Fitting a nanobody to a Rhodomicrobium zinc metallopeptidase

This site on a neutral zinc metallopeptidase from Rhodomicrobium poses a problem of mixed chemistry. A strand offers backbone hydrogen bonds, while the nearby helices set greasy side chains among acids and histidines. A binder has to cover the greasy parts without leaving the polar ones short of partners. Every structure and outcome here is computed rather than measured, and may not reflect real binding.

The target: MHMPSGEPRTHEDFEVAARAIWRDLPEQFRAVLGDVTVEVADFADAETLQDLSIRDPYELLGLYHGVGLPSKSVSDPMCLPDRIFLYRIPILNYARENREPVRGVIHHVLIHEIGHHFGFSDADMDEIESGG

The starting binder, a 119-residue nanobody: QVQLQESGGGLVQAGGSLRLSCAASGSISSFYSMGWYRQAPGKLRELVAAIYSDGGTDYADSVKGRFTISRDNAKNTVYLQMNSLKAEDTAVYYCNALSFSPGFAYLYWGQGTQVTVSS

The two are predicted to dock like this:
């Protein structure tokens, strides 16, 4: 399979792709997300896999790690932001096995992590992924 | 949006009891698991108890026979009944919830509630 030049491969490529996808989200979504951070790693670390009871690190493409507060209070400066993790090697492997563009898999992971966290329907997420 | 709020912590004498509650902002029956973790000053966070969607439970060896995890789906609340408390149970107790979809995990934590066991 010939991959186009510029497909994400490295940590930096994934960070650039994630930022581009984030920038292109509808403003309504960005406003709701607030200070959520996106982080890239090759795999989930051992503690994370243990906490999730996942034996095969290739099974986990992404993780939404949230502090389940009733609301983020401006009077609580110790409140940690929610974190979205993208796992580079599992995503690259998934894209290869399924003959999908890597950028498309990153987009799918980010949209589904956001959507499920905020209770959006599958139809809403499909609309966002298709450009709307 | 999933939100978890712990309550029920406080100061208690050794040998006493406390009941912690973790109220969720949605149906708790949809999670793969909910659990309680604790962290004492200068120590790593550790699992205390977990309850799974099928009703199964797990406990740390240090609390077996003294602590009981349970849930009330109608109230969207998970409980930790802590009996025969010891000084070494002093910690911040955190509730968590875990759900999955294919390829994705969703891990949520509460803010924590302090439990202090005095001798």

Numbering runs sequentially along each chain, with no antibody scheme. At the start, the binder's third complementarity-determining loop, CDR3, pairs backbone to backbone with the target between L61 and G66. Each design alters the template, meaning the best binder so far.

Design 1. Do you think L98->I with L107->Y, both in CDR3, pushes predicted affinity up or down?

Result: Down, sharply. In the template, L98 rests against target L52, while L107 touches target H65 and makes backbone hydrogen bonds with Y64 and G66. The variant cannot be placed on the target with confidence, so there are no new contacts to show which change is responsible.

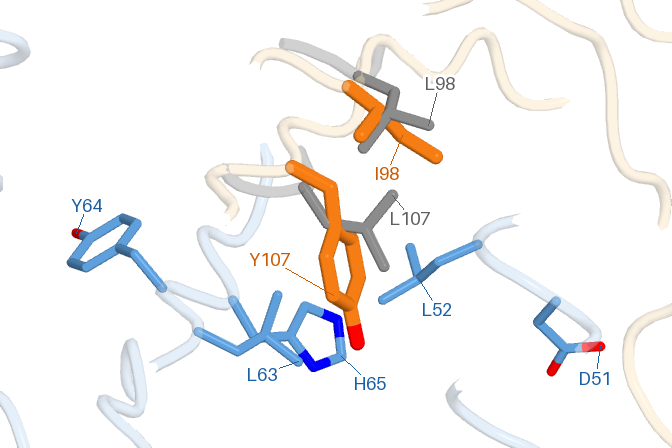
L98->I and L107->Y near target L52 and H65, with old side chains gray, new ones orange and target residues blue. Only one of the repeated predictions is pictured each time, with dashes for its possible hydrogen bonds; some don't hold up in repeat predictions, and the text doesn't count them.

Design 2. Relative to the template, would L107->F be expected to raise or lower binding?

Result: Lower it, most likely by a lot. Phenylalanine keeps the position hydrophobic but puts a rigid ring in the middle of the paired strand. No reliable binding arrangement emerges, so the cause remains unclear.

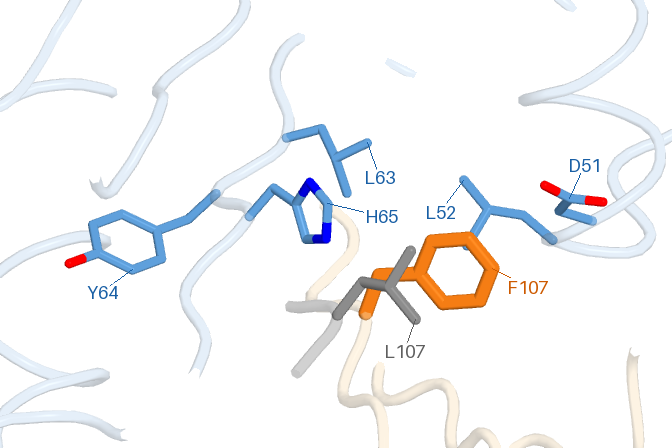
L107->F beside target L52, L63 and H65.

Design 3. True or false: L98->G with L107->I changes predicted binding very little?

Result: False; predicted binding deteriorates badly. Glycine removes the side chain that meets target L52, and isoleucine moves the branch point next to the paired backbone. Either could matter, but the complex is too uncertain to tell.

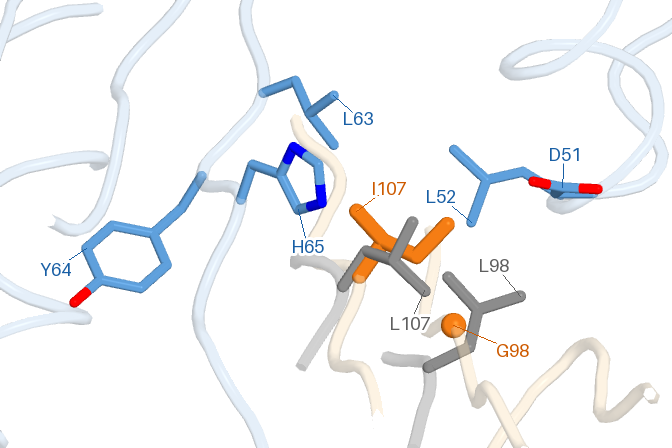
L98->G and L107->I near target D51, L52 and H65.

Design 4. How would you rate L107->N for predicted binding?

Result: Harmful, most likely. The small, polar asparagine keeps the backbone bonds to target Y64 and G66 but gives up leucine's contact with H65. Binder W109 also loses its backbone bonds to target G66 and G68, although binder Y94 gains a contact with target P70. The side chain at 107 may therefore help hold the neighbouring backbone in place.

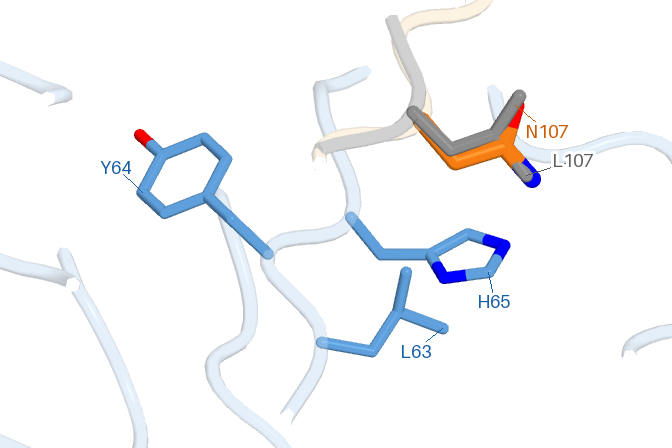
L107->N beside target L63, Y64 and H65.

Design 5. Is the variant with F100->Q and G103->A, both in CDR3, predicted to bind more tightly than the template?

Result: No; modelled binding is weaker. F100 lies against the target's hydrophobic L52 and I54, which glutamine only grazes. A103 adds packing on target L61 and keeps the backbone bond there, but loses the one to G62. New contacts elsewhere, including a hydrogen bond from binder S101 to target E113, do not compensate. Either change could be the costly one.

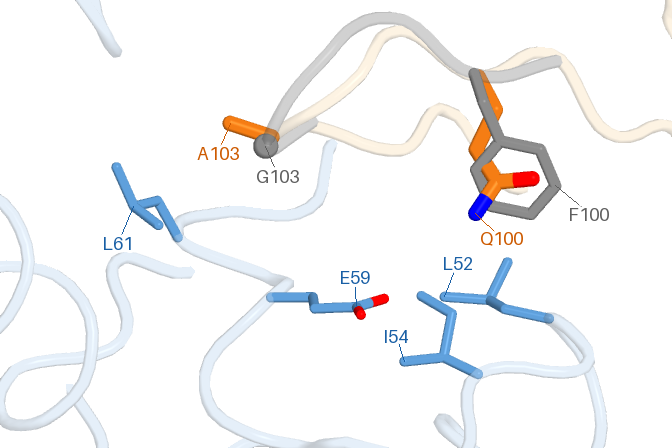
F100->Q and G103->A with target L52, I54 and L61.

Design 6. Should L107->Y alone be considered a gain-of-binding variant in the model?

Result: No, it is predicted to lose a great deal of binding. As in design 1, no dependable complex appears to compare with leucine's grip on the target strand. On this template, the tyrosine is enough to cause a large drop without any change at 98.

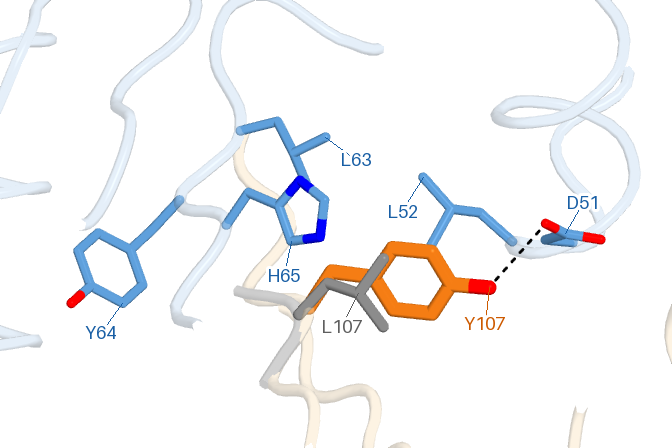
L107->Y near target L52, L63 and H65.

Design 7. What is your guess for F104->K in CDR3: does predicted affinity go up or down?

Result: Down, by a wide margin. F104 sits against target V109, and the lysine variant finds no convincing position on the target. Bringing a charge into a hydrophobic contact is a plausible cause, since it means shedding water that stabilizes the charge.

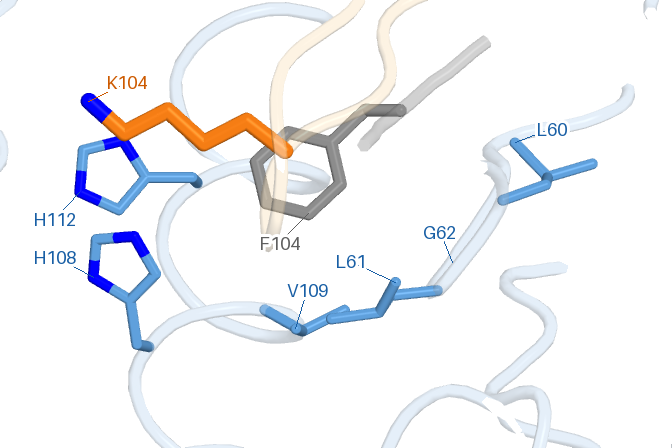
F104->K near target L61, G62 and V109.

Design 8. Would Y106->F in CDR3 be expected to raise or lower binding?

Result: Raise it, most likely. Tyrosine contacts target Y64 and E113, whereas phenylalanine keeps Y64 and settles against I114 and H117. Dropping the hydroxyl probably lets the ring fit a less polar spot. Elsewhere, binder F104 reaches target I114, and binder S101 and Q1 gain hydrogen bonds to target E113 and the L33 backbone, respectively. This design becomes the template.

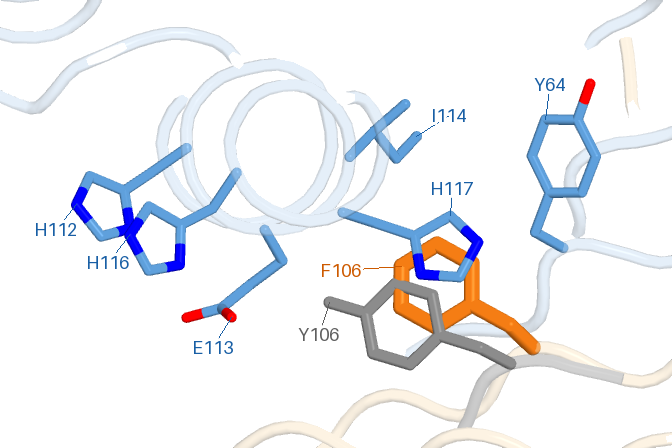
Y106->F among target Y64, E113, I114 and H117.

Design 9. True or false: G103->I leaves predicted binding much as it is?

Result: True. Glycine makes backbone bonds to target L61 and G62. Isoleucine keeps only the first, but adds packing against target L61, Y94 and E113, which may offset the loss. Since this position can give up that bond without penalty, F100->Q looks the likelier culprit in design 5, though it is never tested alone. The template keeps G103.

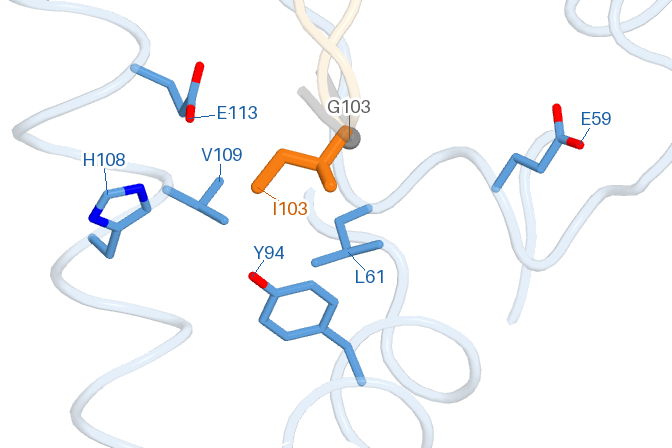
G103->I near target L61, Y94 and E113.

Design 10. How does L98->K with F104->M rate as a modification to predicted binding?

Result: Beneficial, most likely. K98 trades leucine's contact with target L52 for a hydrogen bond to the backbone of D51. M104 touches the same target residues as F104 does in the current template: G62, L63, Y64, V109, E113 and I114. Methionine is flexible and, unlike lysine, uncharged, which may suit this largely hydrophobic pocket. The credit cannot be divided, and both changes enter the template.

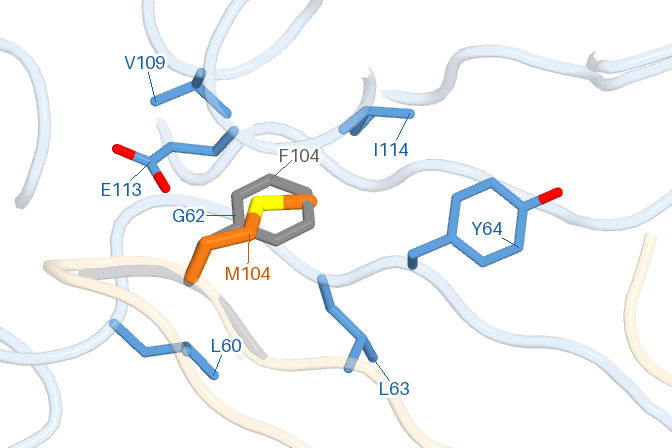
F104->M among target L63, Y64, V109 and I114.

Design 11. With S27->L in CDR1 and F106->M, is the binder expected to hold the target more tightly?

Result: No; predicted binding weakens. S27 only brushes target F118, and leucine makes no lasting contact. M106 keeps target Y64 and H117 but loses I114, while binder K98 gains a contact with target L52. The missing ring at 106 is a reasonable suspect, though the CDR1 change may contribute.

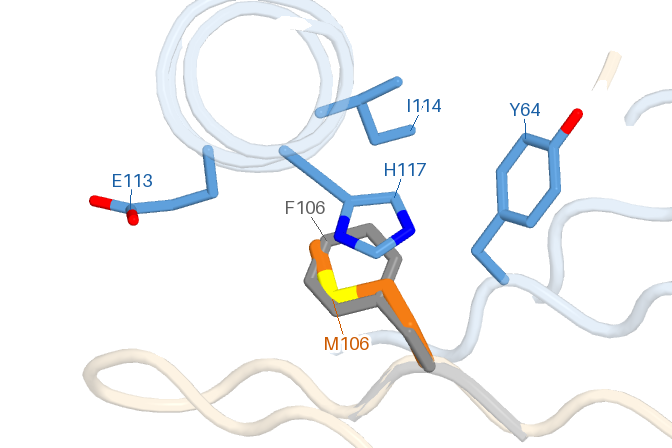
F106->M beside target Y64, I114 and H117.

Design 12. Does G103->I count as a predicted gain of binding on the current template?

Result: No, its predicted effect is neutral. Isoleucine again exchanges the backbone bond to target G62 for packing on L61, Y94 and E113. Touching more of the target does not necessarily improve a design, and glycine stays.

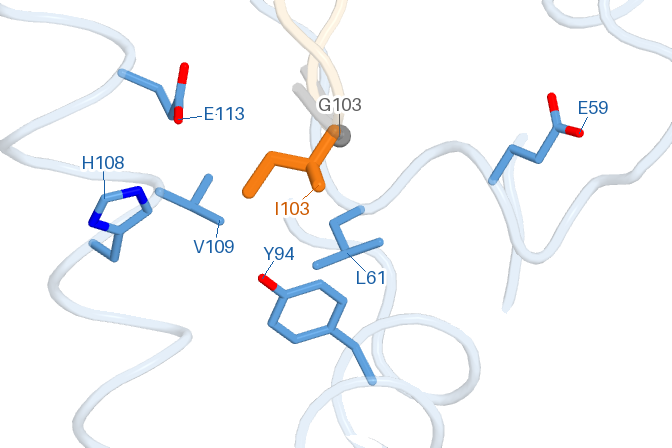
G103->I with target L61, Y94 and E113.

Design 13. In your view, does F100->L with F106->L move predicted affinity up or down?

Result: Down, steeply. L100 hardly reaches target L52, where phenylalanine makes solid contact, and L106 keeps target Y64 and H117 but misses I114. Binder L107 also loses a contact with L52, while binder K98 and Q3 pick up target L52 and L69, respectively. Leucine is hydrophobic too, so the problem is probably size or shape at one or both positions.

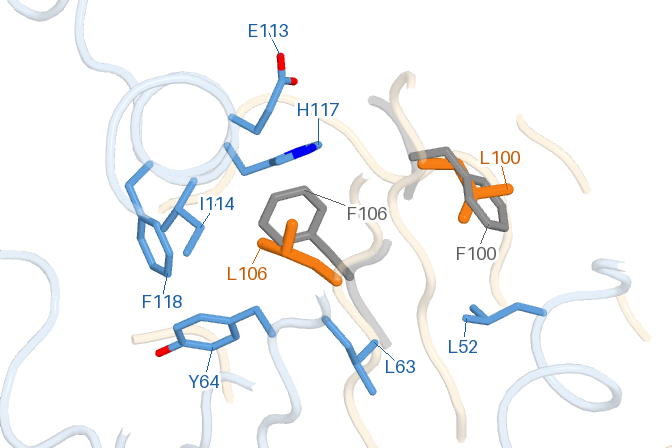
F100->L and F106->L with target L52, Y64, I114 and H117.

Design 14. Compared with the template, should S99->N in CDR3 with F106->L raise or lower predicted binding?

Result: Lower it, most likely by a large amount. S99 hydrogen-bonds to target H117, which the longer asparagine scarcely meets. L106 once more fails to reach target I114. Every design that removes the ring at 106 lacks this contact and fares worse, a suggestive pattern, although each carries a second change.

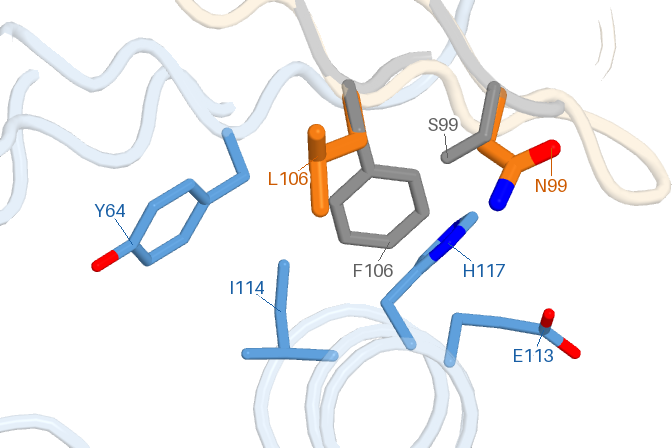
S99->N and F106->L near target Y64, I114 and H117.

Design 15. True or false: S29->L with Y32->D, both in CDR1, makes little difference to predicted binding?

Result: False; predicted binding improves. S29 is barely within reach of target H117, and L29 has no consistent contact. Neither tyrosine nor aspartate at 32 engages the target steadily. Binder I28 does gain packing on target F118, perhaps because the loop shifts, but the changed residues' own contacts do not explain the result. Both changes are carried forward.

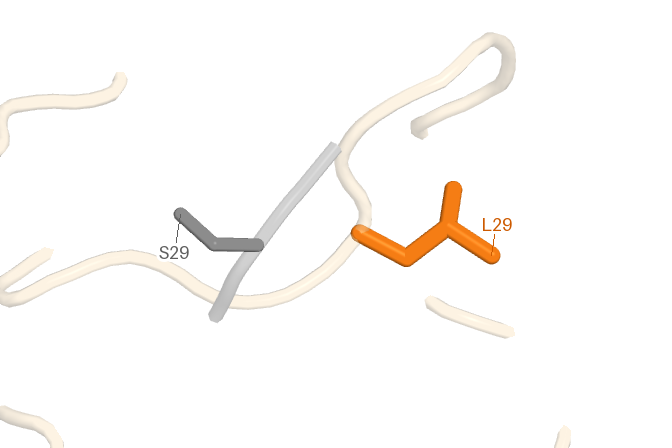
S29->L, with the old binder laid onto the new pose and no target residue close enough to draw.

Design 16. How would you rate S101->Y with L107->Y, both in CDR3, for predicted binding?

Result: Neutral, most likely. Y101 gives up serine's hydrogen bond to target E113, but lies against E113 and H117 and hydrogen-bonds to the histidine. Y107 keeps leucine's backbone bonds and its contacts with target L52 and H65, and adds L63. Tyrosine can evidently fit here, despite design 6; the newer template or Y101 may make the difference. Neither change is kept.

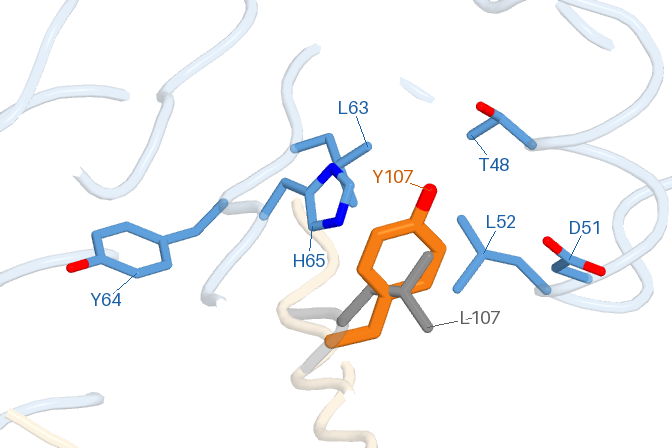
L107->Y among target L52, L63 and H65.

The best binder is design 15, which carries S29->L, Y32->D, L98->K, F104->M and Y106->F. Its interface is modelled with confidence, and it is predicted to bind far better than the starting nanobody.

Its sequence: QVQLQESGGGLVQAGGSLRLSCAASGSILSFDSMGWYRQAPGKLRELVAAIYSDGGTDYADSVKGRFTISRDNAKNTVYLQMNSLKAEDTAVYYCNAKSFSPGMAFLYWGQGTQVTVSS

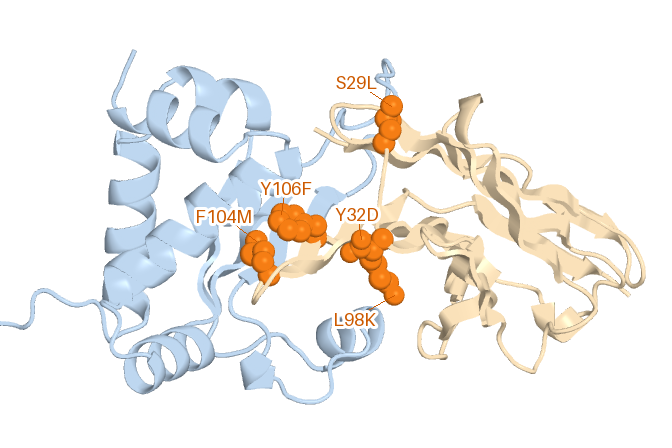
The final complex, with the target pale blue, the binder pale orange and side chains that differ from the start as orange spheres.

The predictions favor a binder whose backbone pairs with the target from L61 to G68, through G103, A105, L107 and W109. Leucine is the safest choice at 107, where tyrosine is tolerated only alongside other changes. Position 104 suits a hydrophobic side chain, methionine or phenylalanine, against target V109 and I114. Position 106 favors phenylalanine, which reaches Y64, I114 and H117. A second ring at 100 seems worth keeping against target L52, while isoleucine at 103 brings no predicted gain.

Around this core, the favored design has polar contacts: binder K98 and Y37 with the target's D51 backbone, R45 with its acids E47 and D51, and S101 with its E113. In CDR1, L29 and D32 are favored as a pair, for reasons that remain uncertain. The predictions argue against lysine at 104, against replacing L107 on its own and, more tentatively, against removing the rings at 100 and 106 or the serine at 99.